The target is a Roadblock/LAMTOR2 domain-containing protein from an Acidobacteriota bacterium, possibly a single domain of the full protein. The site is a patch of loops, bordered by helix and strand, where hydrophobic side chains lie among charged ones.

The target sequence is: MSFRDILADLLQTTRGAIGAAFLDSEGESVEVASARPFDTDDHELRVIGAYAGIFLSHLRRIAEATNSGSSARFKIDFAASRIFCCALGDGYYLVAVVDAAAVEGTVWQGLERCRAALLAEM

The binder is a 118-residue nanobody, which starts as: QVQLQESGGGLVQAGGSLRLSCAASAADISDYNMGWYRQAPGKERAAAAAATFGGTTYAADSVKGRFTISRDNAKNTVYLQMNSLKPEDTAVYYCAAAYVGDVDELYWGQGTQVTVSS

The two are predicted to dock like this:
């Protein structure tokens, strides 16, 4: 199963998902996938992914400063869309962009399945 | 299987406006992400605008601020409002539908010609 197939499965099984990216420790997209018909600009998804890595680095610093253990994930809610991000280890991370109507618990469950599948293929 | 029929194309002067309609049948568009694609002469068909089943919209950089997609689920219809039209917007415009989350399959309308004269 390819990284693209794993990201496509996330989109197909997570109602409201628009796009997903799997990124390395440098903030470079290893793979991206977009639900149709939102495949007009995969570049923007790669940019969102790069910014999410910066937020993850700050969360790690906060977790260290507060002795809160390893940082793992965050979400950002906008009026029309939501961004979800979770770490995979060794600096790799996963980002999903979803419609504002998406159900948060369903998105986290989809992301955990996707994270596990990516780790198995790494 | 959803069926799509576009209307509203035609000839318009540069700077003008045009509103395209896409009537859907054989399925309820509430379960579909909807989009408008266009194919200019000598170019590949490209996405211009999209709307999620929940109403989130997206537009390609070339048409941002000028084109607005909207949907009316009660009428099973999708619209493309095109303002500040340019000659480079001349293309066949296609309505498209994808079941929510689908990464591969699109259902297409037959297309409607838009011609923008200078």
């Amino acid at each position: 199963m390819s990284f693209r197939d794993i990201l496509a499965d996330l989109l197909q099984t997570t109602r409201g998902a628009i796009g997903a990216a799997f990124l390395d420790s440098e903030g470079e997209s290893v793979e991206v996938a977009s639900a149709r018909p939102f495949d007009t600009d995969d570049h923007e998804l790669r940019v969102i992914g790069a910014y999410a890595g910066i937020f993850l680095s700050h969360l790690r610093r906060i977790a260290e400063a507060t002795n809160s253990g390893s940082s793992a994930r965050f979400k950002i809610d906008f009026a029309a869309s939501r961004i979800f991000c979770c770490a995979l280890g060794d600096g790799y991370y996963l980002v999903a962009v979803v419609d504002a109507a998406a159900v948060e618990g369903t998105v986290w469950q989809g992301l955990e399945r996707c994270r596990a599948a990516l780790l198995a293929e790494m | 299987q959803v069926q799509l029929q576009e209307s509203g194309g035609g000839l318009v002067q540069a700077g003008g406006s045009l509103r395209l309609s896409c009537a859907a049948s054989a399925a309820d568009i509430s379960d579909y992400n909807m989009g408008w694609y266009r194919q200019a002469p000598g170019k590949e068909r490209a996405a211009a605008a999209a709307a999620t089943f929940g109403g989130t919209t997206y537009a390609a950089d070339s048409v941002k601020g000028r084109f607005t997609i909207s949907r009316d689920n009660a009428k099973n219809t999708v619209y493309l409002q095109m303002n500040s039209l340019k000659p480079e917007d001349t293309a066949v415009y296609y309505c498209a539908a994808a079941y929510v989350g689908d990464v591969d399959e699109l259902y297409w309308g037959q297309g409607t010609q838009v011609t923008v004269s200078s």

Numbering runs sequentially along each chain and follows no antibody scheme. All structures and binding effects here are predicted by computation, and none has been measured in the laboratory.

In the starting model, the nanobody's CDR1 and CDR2 gather around target P37 and F38, and CDR2 also reaches target D99. CDR3 lies against target R15 and R36, while the framework meets the acidic stretch from target D39 to E44. Each variant is made from, and compared with, the best design so far, called the working design.

The first variant combines N33P in CDR1 with F53L in CDR2. The asparagine rests on target F38, and the phenylalanine on target R15 and G16. The pair is predicted to bind far worse and is dropped. No reliable bound arrangement emerges. Proline may distort CDR1 and leucine may cover less surface, but the two effects cannot be separated.

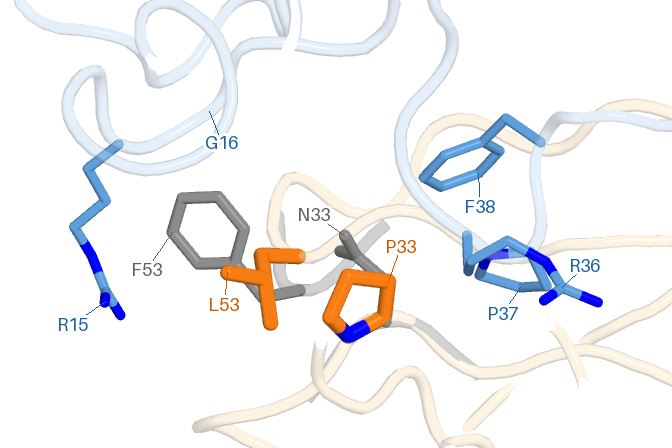
N33P and F53L laid onto the working design's pose near target R15, G16 and F38, with old side chains gray, new ones orange and target residues blue. Here and below, any dashes link polar atoms that lie close in one sampled model; only those that persist from model to model count as bonds in the text.

V100F enlarges a CDR3 valine that touches target R15. Predicted binding is essentially unchanged, so the valine stays. The ring meets the same arginine, and a new salt bridge from binder D104 to target R4 brings no evident net benefit.

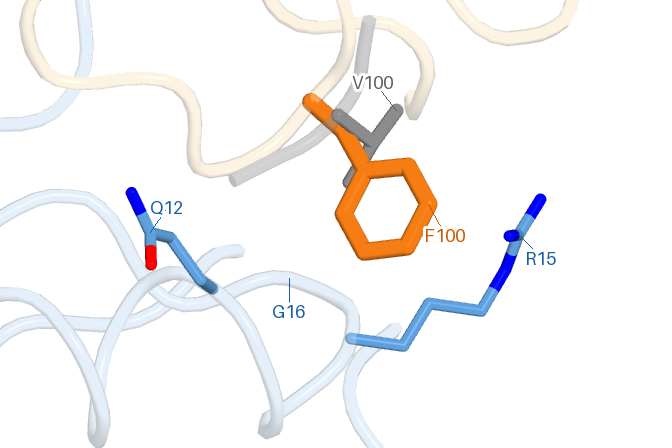
V100F beside target Q12, R15 and G16.

G101H adds a side chain to a CDR3 glycine that only grazes target L11, Q12 and A35. The calculation is indifferent, and the mutation is left behind. Histidine leans on target R15 and binder D104 gains a hydrogen bond to target Q12, but the backbone bond between binder D102 and target R36 disappears. The gains and losses plausibly cancel.

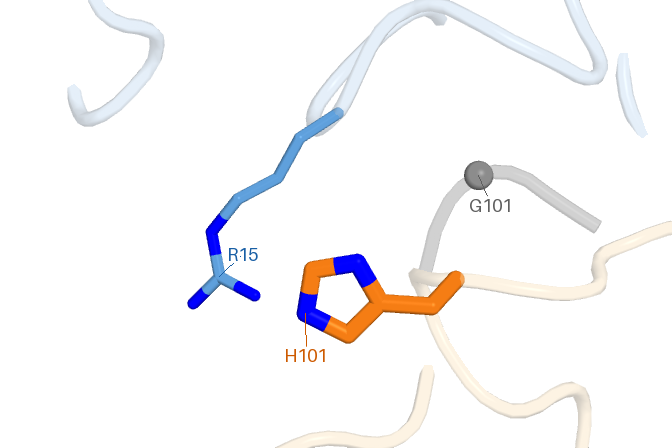
G101H beside target R15, with the old binder laid onto the new pose.

A50E replaces a CDR2 alanine that sits against target P37 and F38. It is predicted to destabilize the complex severely and is discarded. The binder can no longer be placed with confidence. A long, charged side chain probably finds neither room nor enough water against these nonpolar rings.

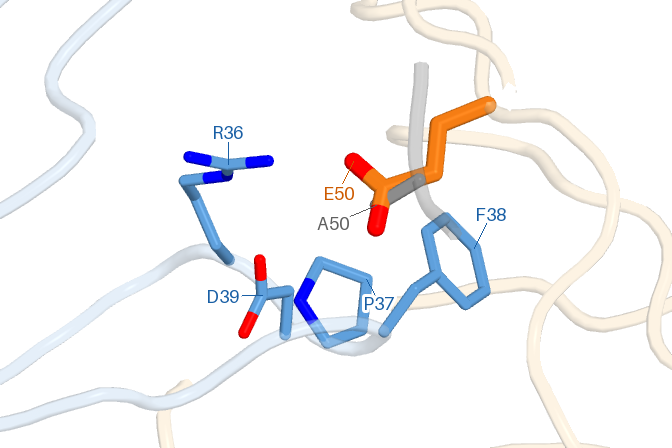
A50E beside target R36, P37, F38 and D39.

Y58V shortens a CDR2 tyrosine that lies on target F38. The variant performs about equally in silico, and the working design stands. Valine still reaches F38, which suggests that this contact needs neither an aromatic ring nor a hydroxyl.

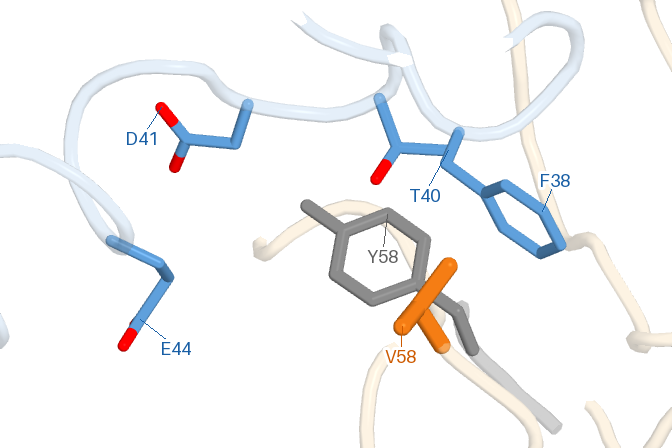
Y58V near target F38, T40, D41 and E44.

T56P alters a CDR2 threonine that touches target A80 and hydrogen bonds to its backbone and to target D99. The calculation disfavors it, so threonine remains. The modelled complex is too uncertain to give new contacts. Proline has neither a hydroxyl nor a backbone NH, and it stiffens the chain, so lost hydrogen bonding or a changed loop shape could be responsible.

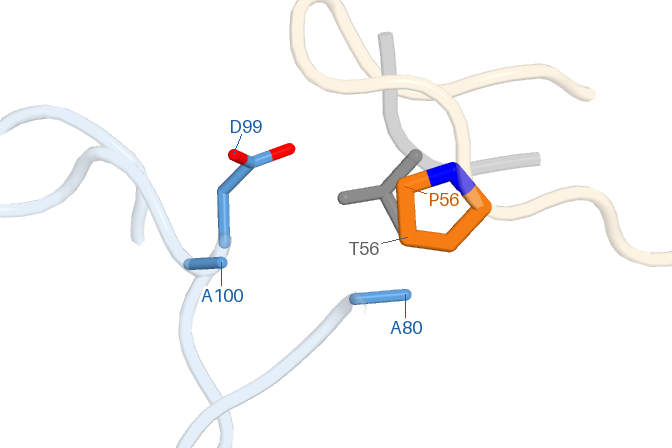
T56P near target A80, D99 and A100.

A50G and Y58F are made together in CDR2, where the alanine contacts target P37 and F38 and the tyrosine shares F38. This variant underperforms in silico and is set aside. It has no dependable pose. Since position 58 tolerates valine, the loss of alanine's methyl group is the likelier cause, although neither mutation is tested alone.

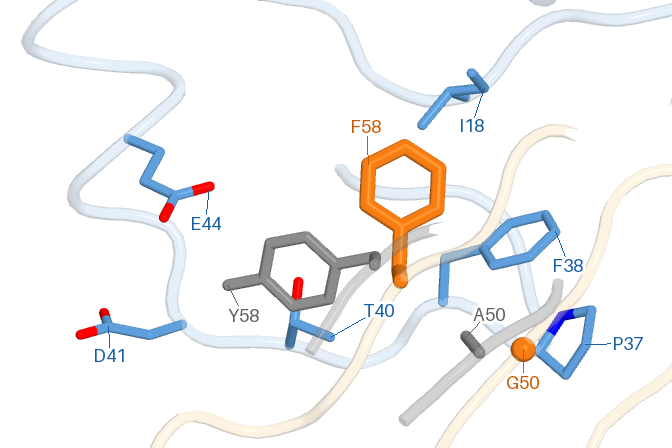
A50G and Y58F around target I18, P37, F38 and T40.

Another pairing joins Y58L in CDR2 with V103I in CDR3. The tyrosine meets target F38, and the valine meets target A8 and L11. Predicted binding stays level, and neither mutation is kept. Leucine preserves the F38 contact, and isoleucine extends its reach to target S34 and A35, while binder A98 loses touch with target R36. Touching more residues does not by itself make a better design.

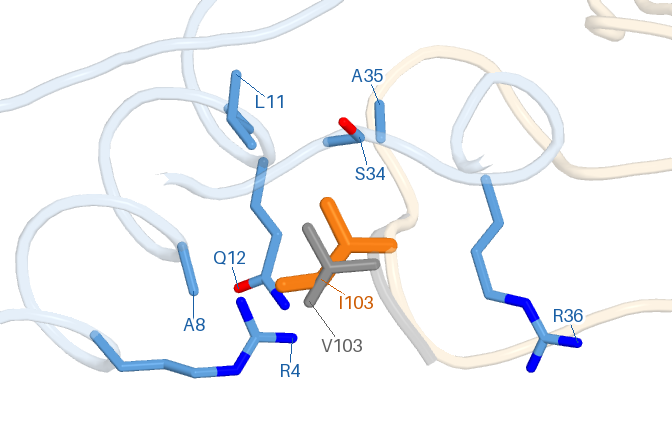
V103I among target A8, L11, S34 and A35.

G35R puts an arginine in place of a CDR1 glycine that lies just within reach of target P37. It is predicted to impair binding greatly and is not retained. No convincing complex is found. The target loop may approach too closely here to leave room for a large, charged group.

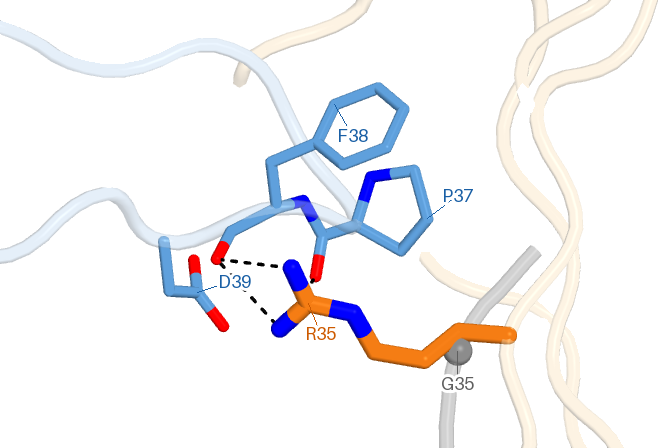
G35R near target P37, F38 and D39.

N33I changes only the CDR1 asparagine that rests on target F38. The calculation strongly disfavors it, and asparagine stays. With the binder's placement uncertain, contacts cannot explain the result. A hydrophobic residue might seem a natural partner for phenylalanine, but the shape or polarity of the amide appears to matter more.

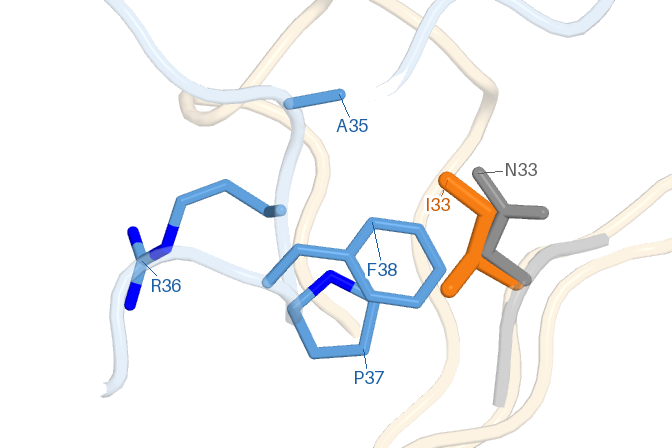
N33I laid onto the working design's pose near target R36, P37 and F38.

T52A trims a CDR2 threonine that contacts target I18, F38 and D99 and hydrogen bonds to D99. The variant is predicted to bind far better and becomes the working design. Alanine still touches F38 and D99. The threonine's hydrogen bond is gone, but the backbones of binder G54 and G55 now bond to D99, and binder T56 settles against target I18. The smaller side chain probably lets the loop close around the carboxylate, so that giving up a side-chain bond opens the way to a backbone network.

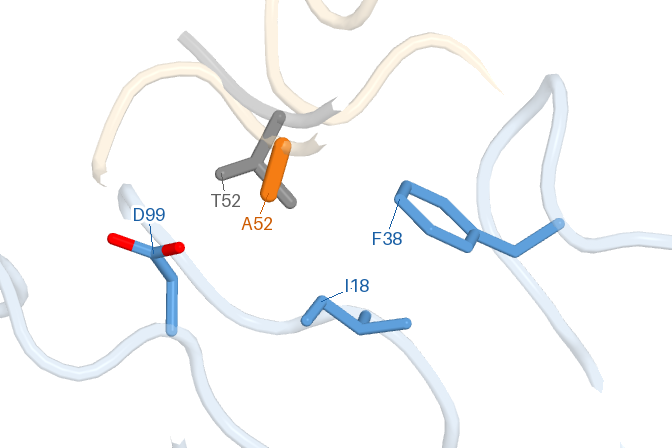
T52A beside target I18, F38 and D99.

On this background, Y58I in CDR2 is combined with V100F in CDR3, replacing residues that contact target F38 and R15, respectively. The pair outperforms the working design in silico, and both mutations are carried forward. Isoleucine touches target F38 and T40, and phenylalanine spreads over target T13, T14 and R15. In the framework, binder A47, A60 and D61 gain contacts with target D39, T40 and D41, although CDR3 loses some of its contact with target R36.

A compact residue at 58 may let the framework draw closer. V100F alone is neutral in the starting design, but the background has since changed, so neither mutation can take sole credit.

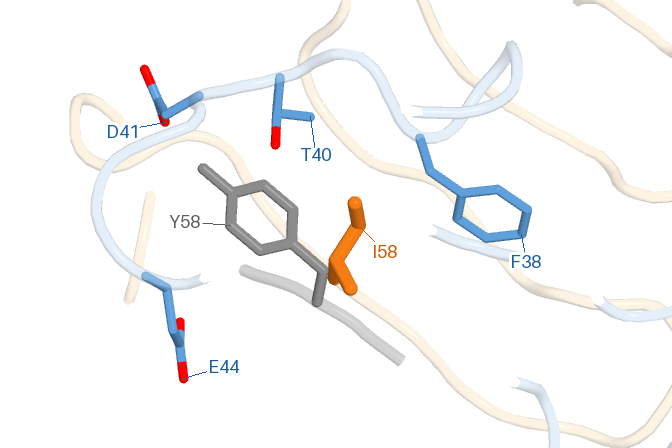
Y58I near target F38, T40, D41 and E44.

N33D turns the CDR1 amide, now against target P37 and F38, into a carboxylate. A large destabilization of the complex is predicted, and the mutation is rejected. The model yields no trustworthy pose. Because aspartate is nearly the same shape as asparagine, the likely cost is a charge beside nonpolar rings or the loss of a hydrogen bond donor.

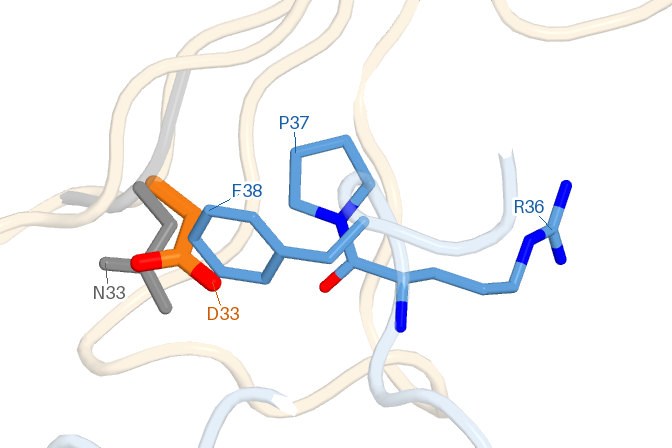
N33D laid onto the working design's pose near target R36, P37 and F38.

T56R replaces the CDR2 threonine that now lies against target I18 and D99 and hydrogen bonds to D99 and the backbone of target A80. This variant is predicted to bind much worse and goes no further. Arginine forms a salt bridge with target D41, touches A80 and keeps a backbone bond to D99. However, the threonine's other hydrogen bonds and its I18 contact vanish, as does the bond from binder G55 to D99. Together with the proline result, this suggests that threonine supports a local network for which a new salt bridge is poor compensation.

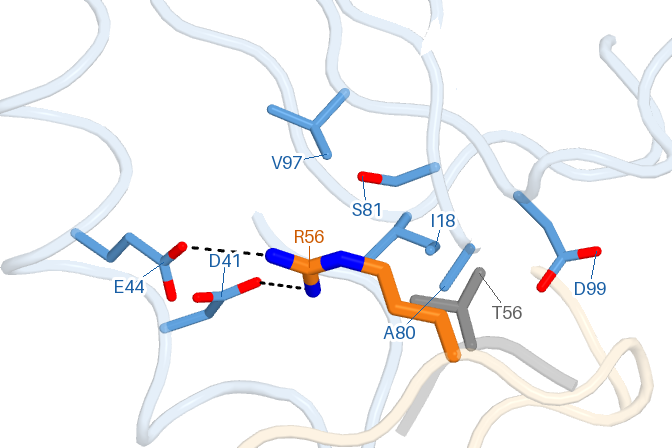
T56R among target I18, D41, A80 and D99.

A98W enlarges a CDR3 alanine that only brushes target R36 and P37. It underperforms by a wide margin in silico, so alanine is kept. The position of the bound nanobody becomes uncertain. As with binder G35, a light contact need not mean spare room, and the indole may crowd the target loop or the binder itself.

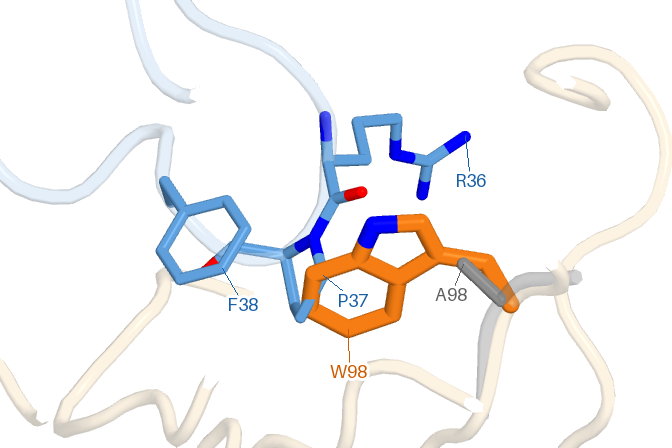
A98W laid onto the working design's pose near target R36, P37 and F38.

V103Y changes a CDR3 valine that now contacts target Q12. The mutation is predicted to improve binding and joins the working design. Tyrosine covers target Q12 and T13, and binder D104 gains a hydrogen bond to Q12. A broad ring with a polar tip may suit this polar helix surface better than valine or isoleucine, though the isoleucine variant has a different background and a second mutation.

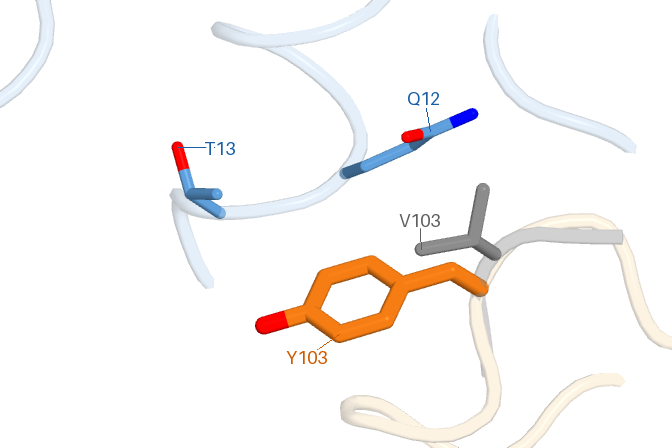
V103Y beside target Q12 and T13.

N33W places a tryptophan where the CDR1 asparagine meets target P37 and F38. The calculation heavily disfavors it, and it is not adopted. Tryptophan keeps those neighbors, adds target G16 and I18, and hydrogen bonds to target D99, while binder F100 also gains contacts. Yet target R15 loses its salt bridge with binder D31 and its contact with binder F53, and binder A52 parts from D99. The bulky ring seems to displace interactions worth more than those it creates, again pointing to a position suited to a small, neutral amide.

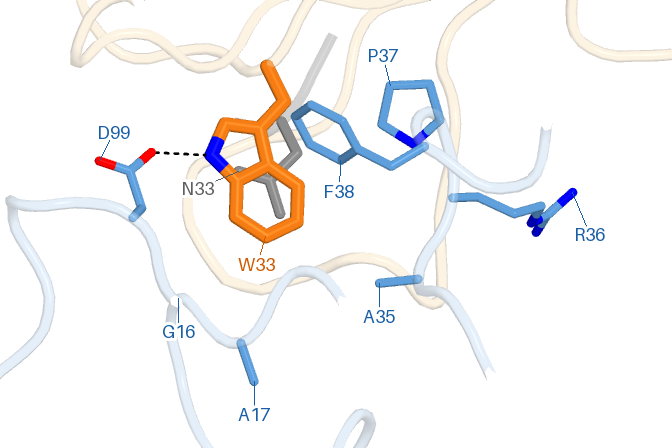
N33W among target G16, P37, F38 and D99.

The best design overall carries T52A, Y58I, V100F and V103Y. It is predicted to bind far better than the starting nanobody, and its interface is modelled with confidence.

Its sequence is: QVQLQESGGGLVQAGGSLRLSCAASAADISDYNMGWYRQAPGKERAAAAAAAFGGTTIAADSVKGRFTISRDNAKNTVYLQMNSLKPEDTAVYYCAAAYFGDYDELYWGQGTQVTVSS

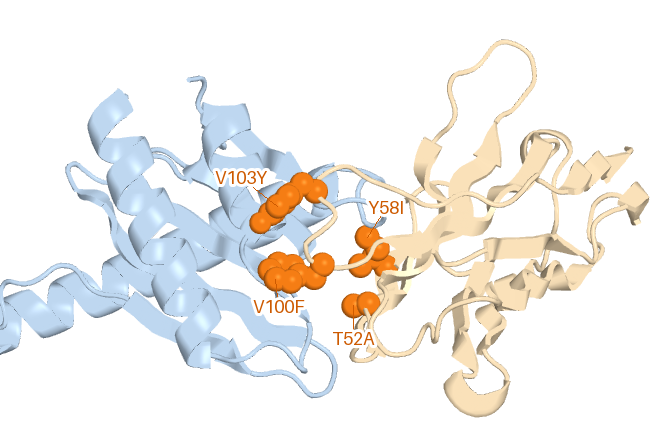
The whole final complex, with the target pale blue, the binder pale orange and the side chains that differ from the start as orange spheres.

The predictions favor a binder that fits closely around target P37 and F38 and wraps CDR2 around target D99. On the binder, that means asparagine at 33, alanine at 50 and 52, the backbones of G54 and G55 bonded to the aspartate, and threonine at 56 to complete the network. Position 58 accepts several hydrophobic side chains against target F38, and isoleucine there is favored in combination with phenylalanine at 100. That phenylalanine and a tyrosine at 103 cover the target from Q12 to R15. Salt bridges from binder D31 to target R15 and from binder K64 to target E44 persist in the final model, though neither binder residue is mutated to test them.

The predictions argue against bulky or charged replacements at binder positions 33, 35, 50 and 98, all of which face the target loop around P37, and against even isoleucine at 33. They also disfavor proline or arginine at 56. Extra bulk is best tolerated at CDR3 positions 100 and 103, while the center of the site favors small side chains that let the binder's backbone come close.